# Shaping a minibinder for an RRM domain-containing protein

The target, an RRM domain-containing protein from Tritrichomonadida: MSFHNDEDWGFYIETPPSLKNSATYNSPCEILNNSPLNLPTYNAPEKLTNPIIVRPDGEAPTDPTEIESRAVNVLNLPKIYDQSNIQEIVNPQSIINTFDYEEDQLHIEFFDIRHAIAFRQFYNNLKFNGQTIEVKFSVPRPVTGSQHPINNGTIVLFHLPPSITNPTLSQYFSQYGEIRQIRGTPQKPTQRFIEYWDTRGSEAAVHAMNGVLMSGSKISIEFSVPGGMRRKAFK

The starting design, a helical minibinder of 79 residues: MERTARESIEMILRVVRAAKRGDEREARRILREMNEEEAGFLARELKFLLYAGELSDEEYRGLKRMLEIVEEYIEELRR

A model of the two together, with the target as the first chain:
């Protein structure tokens, strides 16, 4: 498979659905063309699903120290589960990245954080085999052989055309996977963060778009540290 | 019924396989032998698969139908 065909194309701008001008932050082109200001966060539209639906922002953990993640730890699942049984239970046609099972705890890393959220919602507190199954969010493990940054679904783009808008970026980057969010700061109009729901989307985006020319500028794309307690003061 | 956890999981997986291929009769036959905990686990697995699984249209319809059947069965067990 070739992901390199995109290097030869210029910008293709699919006009997003016309947004009525409103007095909201969603008039981003003016913001990007002016001095740095508060850039609005662009939340990509959420796909509608069937009636048996777990929303990605579904039931939050009650423990304030438990942070939603693409990884979960499962306690009190019967130890007879092995790799084949786990795969069959979760229908693992590409939804589980890795898992390991030791003693009475199973660690599962999903590609898509929404699958981890759904797994926790459906299996946490379920009674089975005389025990109560517990599912807690956990920390994904580092990629072997890769230093940081870890692919957690967020990429950072550098050297973007100064006038690029978040809707335009969404048009270009949604082909690699469903986008959760695009973020930036007014002080850095040539930098953006794109968060995918699925880490395969961020990986595909890096492979396809790192180093392409946008309006004559060669952009750079890297995996980023998720979510921002590190402040935009970044440095 | 006294079953090992392994036997319970095997029953659950047999129902899922039967439901995926549309074999409602086989799935119901196995379901009638399940206790409430087994049926509860099965219901949650069906929900997860319907949400997260990459399913053909046939598989999707089979699993969705089976979830309805399992939920009715659980209500019957609770009286």
């Amino acid at each position: 498979m070739s992901f390199h065909n995109d290097e030869d194309w210029g910008f293709y701008i699919e006009t997003p659905p016309s947004l009525k001008n409103s007095a909201t932050y969603n008039s981003p082109c003016e913001i990007l063309n002016n001095s740095p200001l508060n850039l609005p966060t662009y939340n990509a539209p959420e796909k509608l699903t069937n009636p048996i639906i777990v929303r990605p922002d579904g039931e939050a953990p009650t423990d304030p120290t438990e942070i939603e993640s693409r990884a979960v730890n499962v306690l009190n699942l019967p130890k007879i589960y092995d790799q084949s049984n786990i795969q069959e239970i979760v229908n693992p046609q590409s939804i589980i990245n890795t898992f390991d099972y030791e003693e009475d705890q199973l660690h599962i890393e999903f590609f898509d954080i929404r699958h981890a959220i759904a797994f926790r919602q459906f299996y946490n507190n379920l009674k089975f085999n005389g025990q109560t199954i517990e599912v807690k969010f956990s920390v994904p493990r580092p990629v072997t052989g890769s230093q940081h940054p870890i692919n957690n679904g967020t990429i950072v783009l550098f050297h973007l055309p100064p006038s690029i808008t978040n809707p335009t970026l969404s048009q270009y980057f949604s082909q690699y996977g469903e986008i959760r969010q695009i973020r930036g700061t007014p002080q850095k109009p040539t930098q953006r963060f794109i968060e995918y729901w699925d880490t395969r989307g961020s990986e595909a985006a890096v492979h396809a778009m790192n180093g392409v020319l946008m309006s004559g500028s060669k952009i750079s794309i890297e995996f980023s540290v998720p979510g921002g307690m590190r402040r935009k003061a970044f440095k | 019924m006294e079953r090992t956890a392994r036997e319970s999981i095997e029953m659950i997986l047999r129902v899922v396989r039967a439901a995926k291929r549309g074999d409602e009769r086989e799935a119901r036959r196995i379901l009638r032998e399940m206790n409430e905990e087994e049926a509860g686990f099965l219901a949650r697995e069906l929900k997860f698969l319907l949400y997260a699984g990459e399913l053909s249209d046939e598989e999707y319809r089979g699993l969705k139908r089976m979830l309805e059947i399992v939920e009715e069965y659980i209500e019957e067990l609770r009286r």

The site combines the target's helices, strands and loops. The binder's first helix lies along target Pro78, Ile80, Tyr81, Glu88 and Phe128. Its third helix crosses a largely hydrophobic surface that includes target Val90, Phe119, Phe122, Tyr123 and Leu126.

All structures and outcomes here come from model predictions, not from experiments. Each variant is compared with the baseline, meaning the best design so far, and every mutation is in the binder.

## 1. Positions 17, 44, 47 and 48

Q: What happens when R17Q, R44A, K47S and F48K are made together?

A: Predicted affinity falls sharply, and the model cannot place the binder with confidence. In the baseline, binder Arg17 forms a salt bridge with target Glu88, while Arg44 and Lys47 lie against target Phe122. Binder Phe48 sits among the target's Val90, Ile95, Phe110, Ala118, Phe119, Phe122 and Tyr123. A charged lysine is probably costly in that oily pocket, but the four mutations cannot be judged separately.

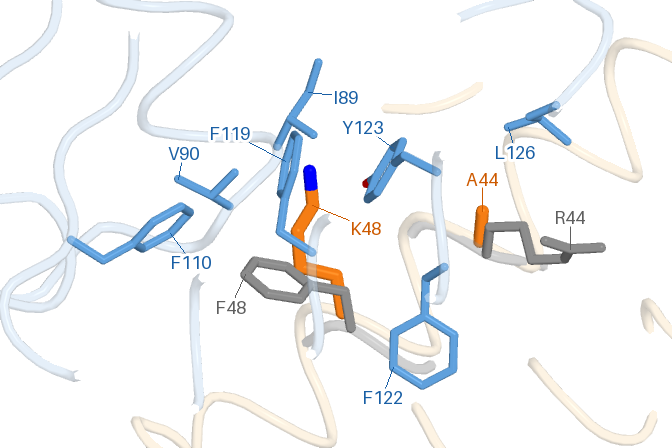
F48K and R44A, laid onto the baseline pose near target Phe119, Phe122 and Tyr123, with old side chains in gray, new ones in orange and target residues in blue. Dashes in these pictures mark polar contacts in a single prediction; a bond that most other predictions lack is treated as absent in the text.

## 2. Positions 13, 37, 47 and 49

Q: How does the combination L13E, E37Q, K47Y and L49R fare?

A: The modelled interaction gets much weaker, and no reliable pose emerges. Binder Leu13 normally touches target Glu88, so a glutamate there may be repelled. Arginine replaces a leucine that rests on target Val90 and Asn91, and tyrosine replaces the lysine beside target Phe122. Glutamine removes the charge of binder Glu37, which lies against target Lys127 and hydrogen-bonds to the backbone of target Asn129. Any of these could contribute.

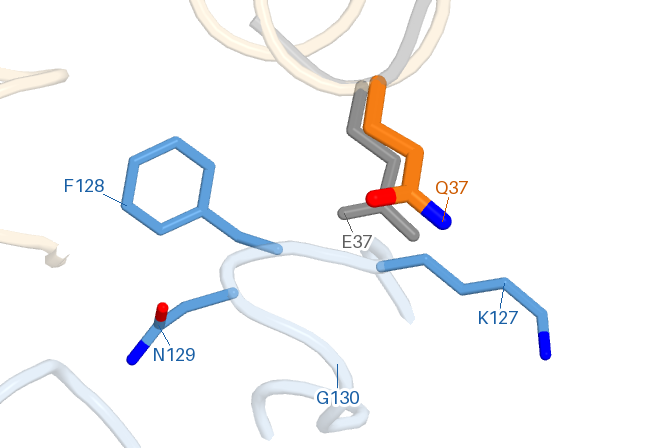
E37Q, laid onto the baseline pose beside target Lys127, Phe128, Asn129 and Gly130.

## 3. Position 51

Q: What does Y51T, in the third helix, do?

A: Predicted affinity holds about steady. Binder Tyr51 touches target Ile53 and Ala118, whereas the smaller threonine leans on target Phe122. Elsewhere, binder Glu37 gains contact with target Phe128, and binder Tyr60 loses its hydrogen bond to target Asn50. The aromatic ring appears dispensable, and the baseline is unchanged.

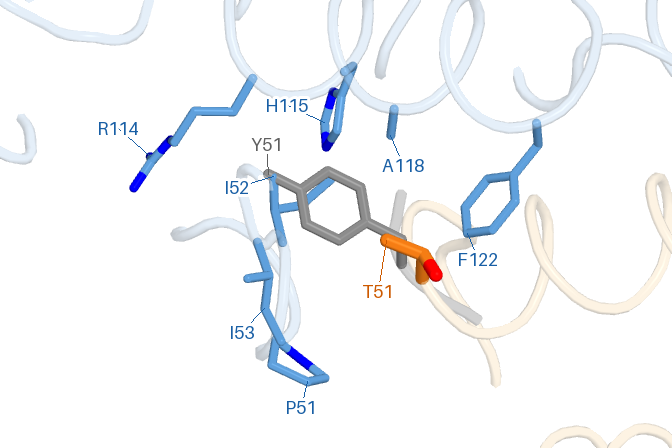
Y51T, with target Ile53, Ala118 and Phe122 among its surroundings.

## 4. Position 13

Q: Does L13M, in the first helix, make a difference?

A: The modelled interaction is about as strong as before. The flexible methionine keeps leucine's contact with target Glu88 and also reaches target Ile89, while binder Leu49 slips off target Val90. Exchanging one hydrophobic side chain for another seems an even trade, and Leu13 stays.

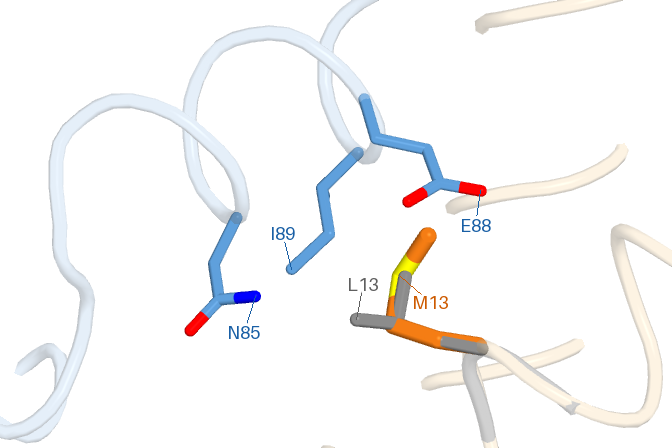
L13M beside target Asn85, Glu88 and Ile89.

## 5. Position 51

Q: What follows from Y51V?

A: It is predicted to leave binding essentially unchanged. Like threonine, valine trades target Ile53 and Ala118 for Phe122. Binder Arg6 gains a salt bridge with target Asp82, and binder Ile9 reaches target Asn85 and Ile89, but the Leu49 contact with target Val90 and the Tyr60 hydrogen bond disappear. Position 51 evidently accepts a small branched residue, polar or not. The starting design remains the baseline.

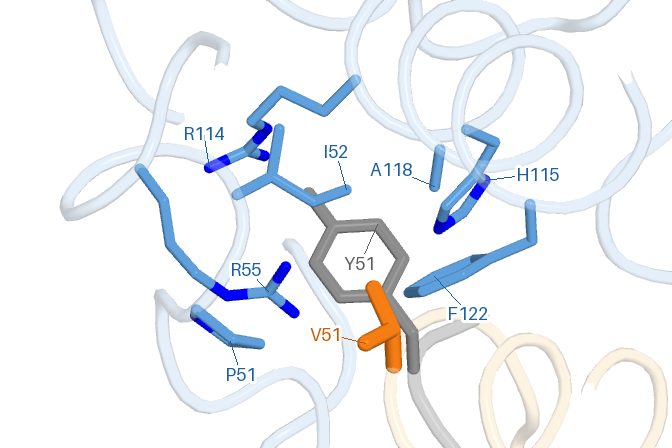
Y51V near target Ile52, Ala118 and Phe122.

## 6. Positions 41, 45, 50 and 52

Q: What is the joint effect of F41I, E45D, L50I and A52Q?

A: Together they are predicted to diminish binding greatly. Binder Phe41 fills a hollow lined by target Leu77, Tyr81, Tyr123, Leu126, Phe128 and Ile133; isoleucine reaches only Leu126 and Phe128. Binder Ile50 also fails to hold leucine's contact with target Ile52.

New hydrogen bonds do form: binder Asp45 to target Tyr123, and binder Gln52, having left target His115, to the backbone of target Ile89 and Asn91. They apparently cannot offset the lost packing. The missing ring at 41 is a plausible cause, though it is not tested alone.

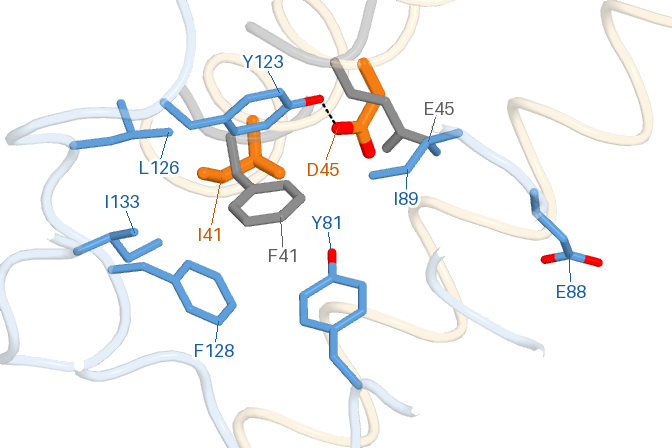
F41I and E45D, with target Ile89, Tyr123, Leu126 and Phe128.

## 7. Positions 41, 48, 49 and 51

Q: Where do F41K, F48I, L49I and Y51N take the design?

A: There is a steep fall in predicted affinity, with no trustworthy pose to inspect. Lysine brings a charge to the hydrophobic hollow that binder Phe41 occupies, and isoleucine offers less surface than Phe48 to the pocket around target Phe119. The residues touching target Val90 and Ile53, binder Leu49 and Tyr51, change too. Losing both phenylalanines is the likeliest explanation, although the blame cannot be divided.

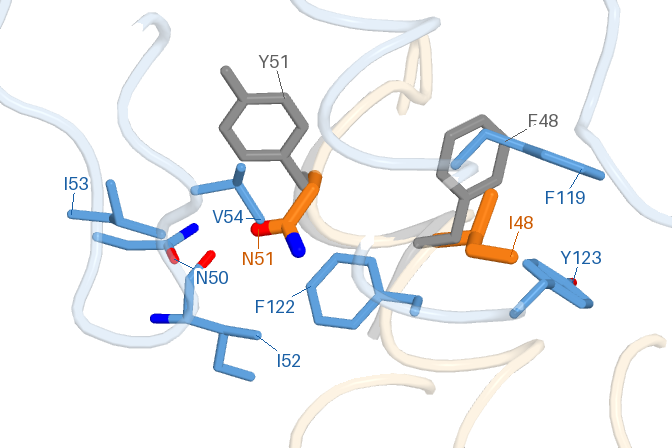
F48I and Y51N, laid onto the baseline pose near target Ile53, Phe119, Phe122 and Tyr123.

## 8. Position 37

Q: What about E37L on its own?

A: This single mutation makes the modelled interaction far weaker, and the binder's placement becomes uncertain. Leucine can neither reproduce glutamate's hydrogen bond to the target Asn129 backbone nor complement the positive charge of target Lys127. The glutamate probably pins this end of the third helix to the target's loop. Glutamine in variant 2 also removes the charge, which fits this reading without proving it.

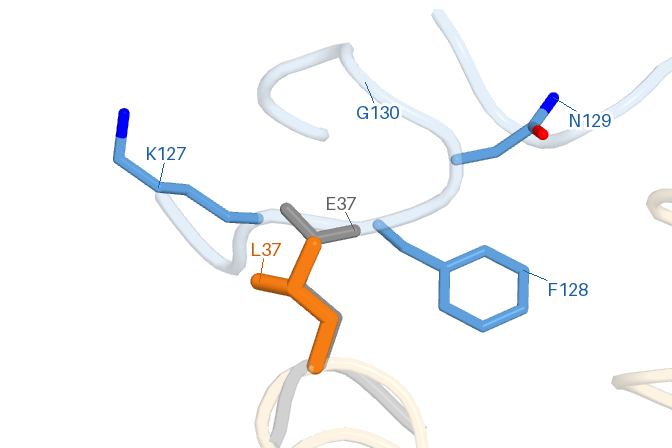
E37L, laid onto the baseline pose next to target Lys127, Phe128, Asn129 and Gly130.

## 9. Position 48

Q: How does the pocket respond to F48W?

A: Predicted affinity falls. Tryptophan keeps most of phenylalanine's partners and swaps packing on target Val90 for a hydrogen bond to its backbone. Around it, binder Leu49 loses target Val90, Ala52 loses target His115, and Tyr60 loses its bond to target Asn50. Binder Glu37 and Tyr51 pick up target Phe128 and Phe122, respectively. The double ring may be too bulky to fit without disturbing its neighbours, and Phe48 stays.

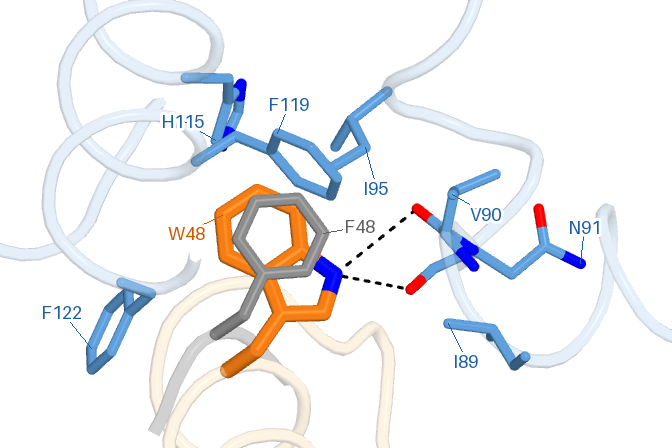
F48W among target Val90, Ile95, His115, Phe119 and Phe122.

## 10. Position 45

Q: What comes of E45T, in the third helix?

A: Predicted affinity rises. Binder Glu45 lies against hydrophobic target Ile89, whereas threonine hydrogen-bonds to target Tyr123 through both side chain and backbone. Binder Leu13 gains target Asn85 and Glu37 gains target Phe128, though a few contacts lapse, including that of binder Ile9 with target Tyr81.

A short, uncharged polar residue probably suits this mostly nonpolar spot. Aspartate also bonds to Tyr123 in variant 6, but it keeps the charge and comes with other mutations. E45T is carried forward into the new baseline.

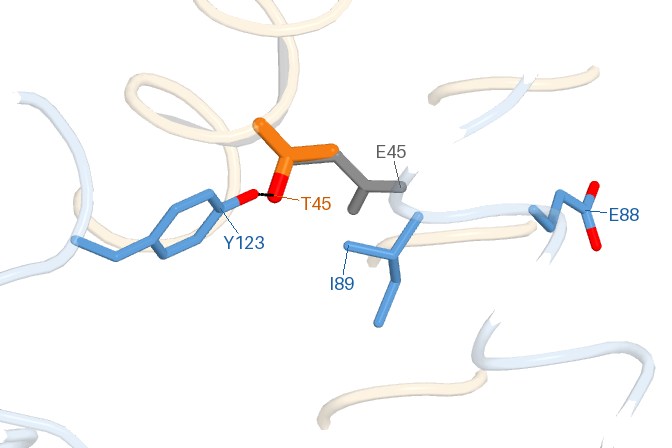
E45T with target Glu88, Ile89 and Tyr123.

## 11. Positions 40, 44, 48 and 51

Q: What do G40E, R44N, F48Y and Y51T do as a set?

A: The modelled strength hardly moves. Binder Glu40, like glycine, only grazes target Leu126. Binder Asn44 still touches target Phe122 and Leu126 but lacks arginine's hydrogen bond to the Phe122 backbone. Binder Tyr48 keeps much of the pocket, losing target Ile95 and Phe110.

Binder Thr51 retains target Ala118 but not Val54 or His115, which tyrosine touches in this baseline. Binder Glu37 also loses a bond to the target Gly130 backbone. A single aromatic ring at 48 seems tolerated in this combination, and none of the set is kept.

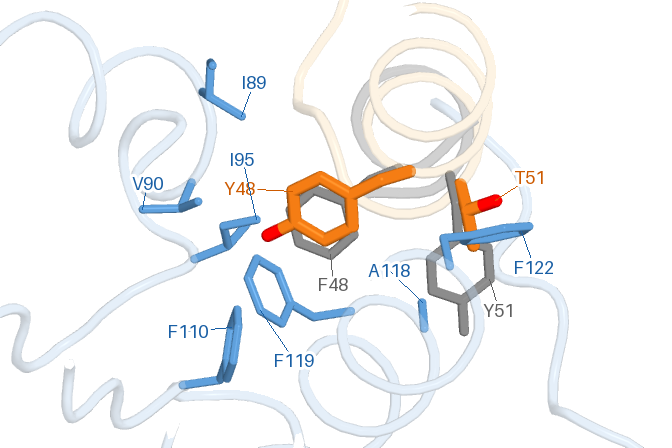
F48Y and Y51T near target Val90, Ala118, Phe119 and Phe122.

## 12. Position 6

Q: What does R6N change in the first helix?

A: Little changes in predicted affinity. Binder Arg6 forms a salt bridge with target Asp82 in this baseline. Asparagine instead hydrogen-bonds to the backbone of target Lys79 and Tyr81 and touches target Ile80. One polar attachment seems to replace another, and the baseline stands.

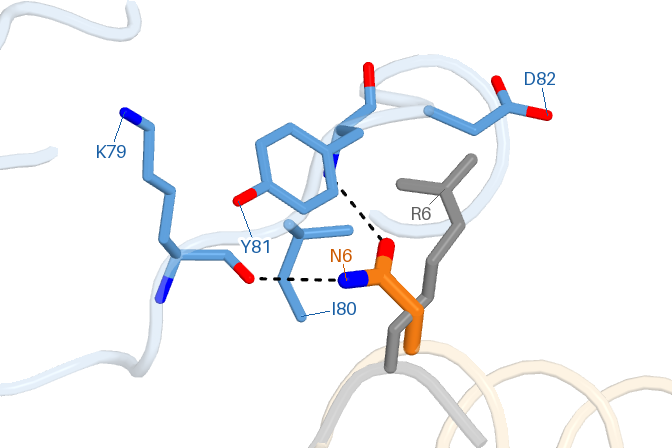
R6N beside target Lys79, Ile80, Tyr81 and Asp82.

## 13. Position 6

Q: And what of R6F?

A: It is predicted neither to boost nor to diminish binding appreciably. Phenylalanine rests against target Asp82 but cannot form a salt bridge. With charged, neutral polar and aromatic residues all faring alike, position 6 appears permissive. The baseline keeps Arg6.

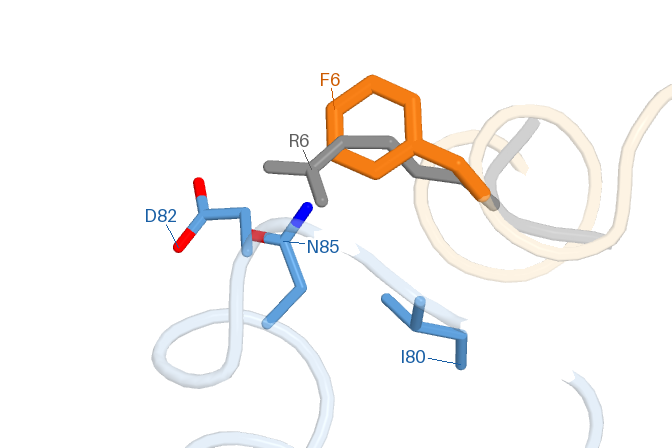
R6F near target Ile80, Asp82 and Asn85.

## 14. Positions 6, 51, 52 and 53

Q: What results from combining R6N, Y51T, A52V and G53L?

A: The modelled interaction gets stronger. Binder Asn6 again bonds to the backbone of target Lys79 and Tyr81, Thr51 touches the target only lightly, and Val52 keeps alanine's contact with target His115. In the loop after the third helix, Gly53 only brushes target Asn91. Leucine there packs against target Gln93 and Ile95, and its backbone hydrogen-bonds to target Asn50.

The pose shifts, bringing binder Val16 and Arg17 onto target Ile89, while binder Phe48 loses target Ile95. Since R6N and Y51T each make little difference alone, the added hydrophobic surface at 52 and 53 is a reasonable explanation, but neither mutation is isolated. All four enter the baseline.

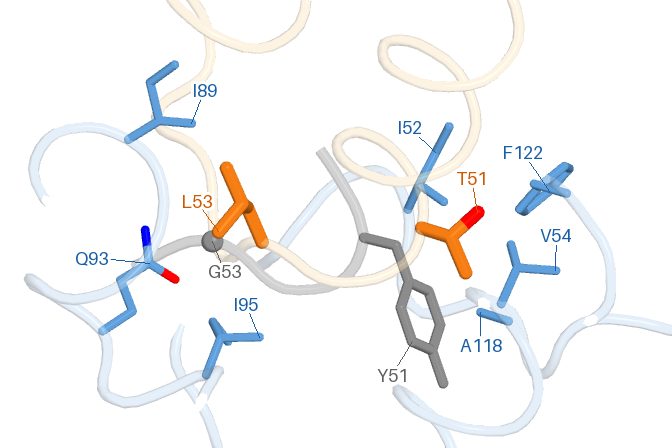
Y51T and G53L, with target Ile52, Gln93, Ile95, Ala118 and Phe122.

## 15. Position 52

Q: How does V52Y affect the design?

A: It is predicted to diminish binding. Tyrosine extends valine's contact with target His115 to Ala118 and Phe122, and its backbone hydrogen-bonds to His115. The pose shifts, however. Although binder Glu10 gains bonds to the target backbone, binder Ser8, Lys47 and Phe48 lose target Phe128, Phe122 and Phe110, respectively. The large ring probably makes room for itself at the expense of better contacts, so Val52 stays.

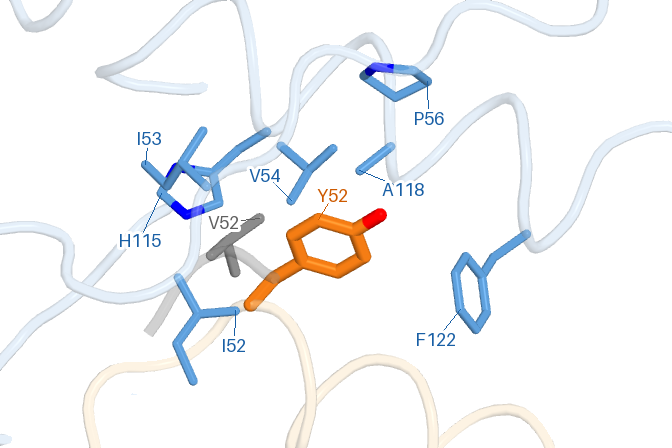
V52Y near target His115, Ala118 and Phe122.

## What this target wants from a binder

The best design is variant 14, carrying R6N, E45T, Y51T, A52V and G53L. Its interface is confidently modelled, and its predicted affinity is far above that of the starting design.

Its sequence: MERTANESIEMILRVVRAAKRGDEREARRILREMNEEEAGFLARTLKFLLTVLELSDEEYRGLKRMLEIVEEYIEELRR

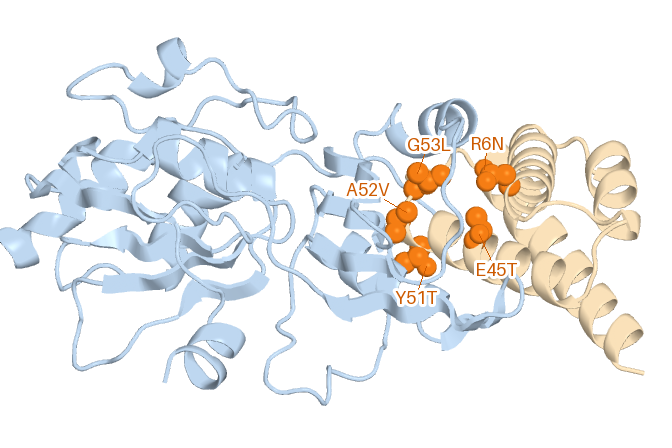
The whole final complex, with the target in pale blue, the binder in pale orange and side chains that differ from the start as orange spheres.

The predictions favor an interface built around the binder's third helix. Phe41 fills the hollow by target Leu126, Phe128 and Ile133, and Phe48 fills the pocket by target Phe119, Phe122 and Tyr123. The case for Phe41 rests on its contacts and on combined mutations. Single mutations support two polar choices: glutamate at 37, against the target's Lys127 to Gly130 segment, and threonine at 45, bonded to target Tyr123.

At the edge, the predictions favor a small residue at 52 and leucine at 53, the latter only as part of a set. Binder positions 6 and 51 accept varied side chains, and 13 takes leucine or methionine.

They argue against leucine at 37, tryptophan at 48, tyrosine at 52 and, less directly, lysine or isoleucine in either phenylalanine pocket. Extra bulk or a new hydrogen bond seems to help only when the existing packing largely survives.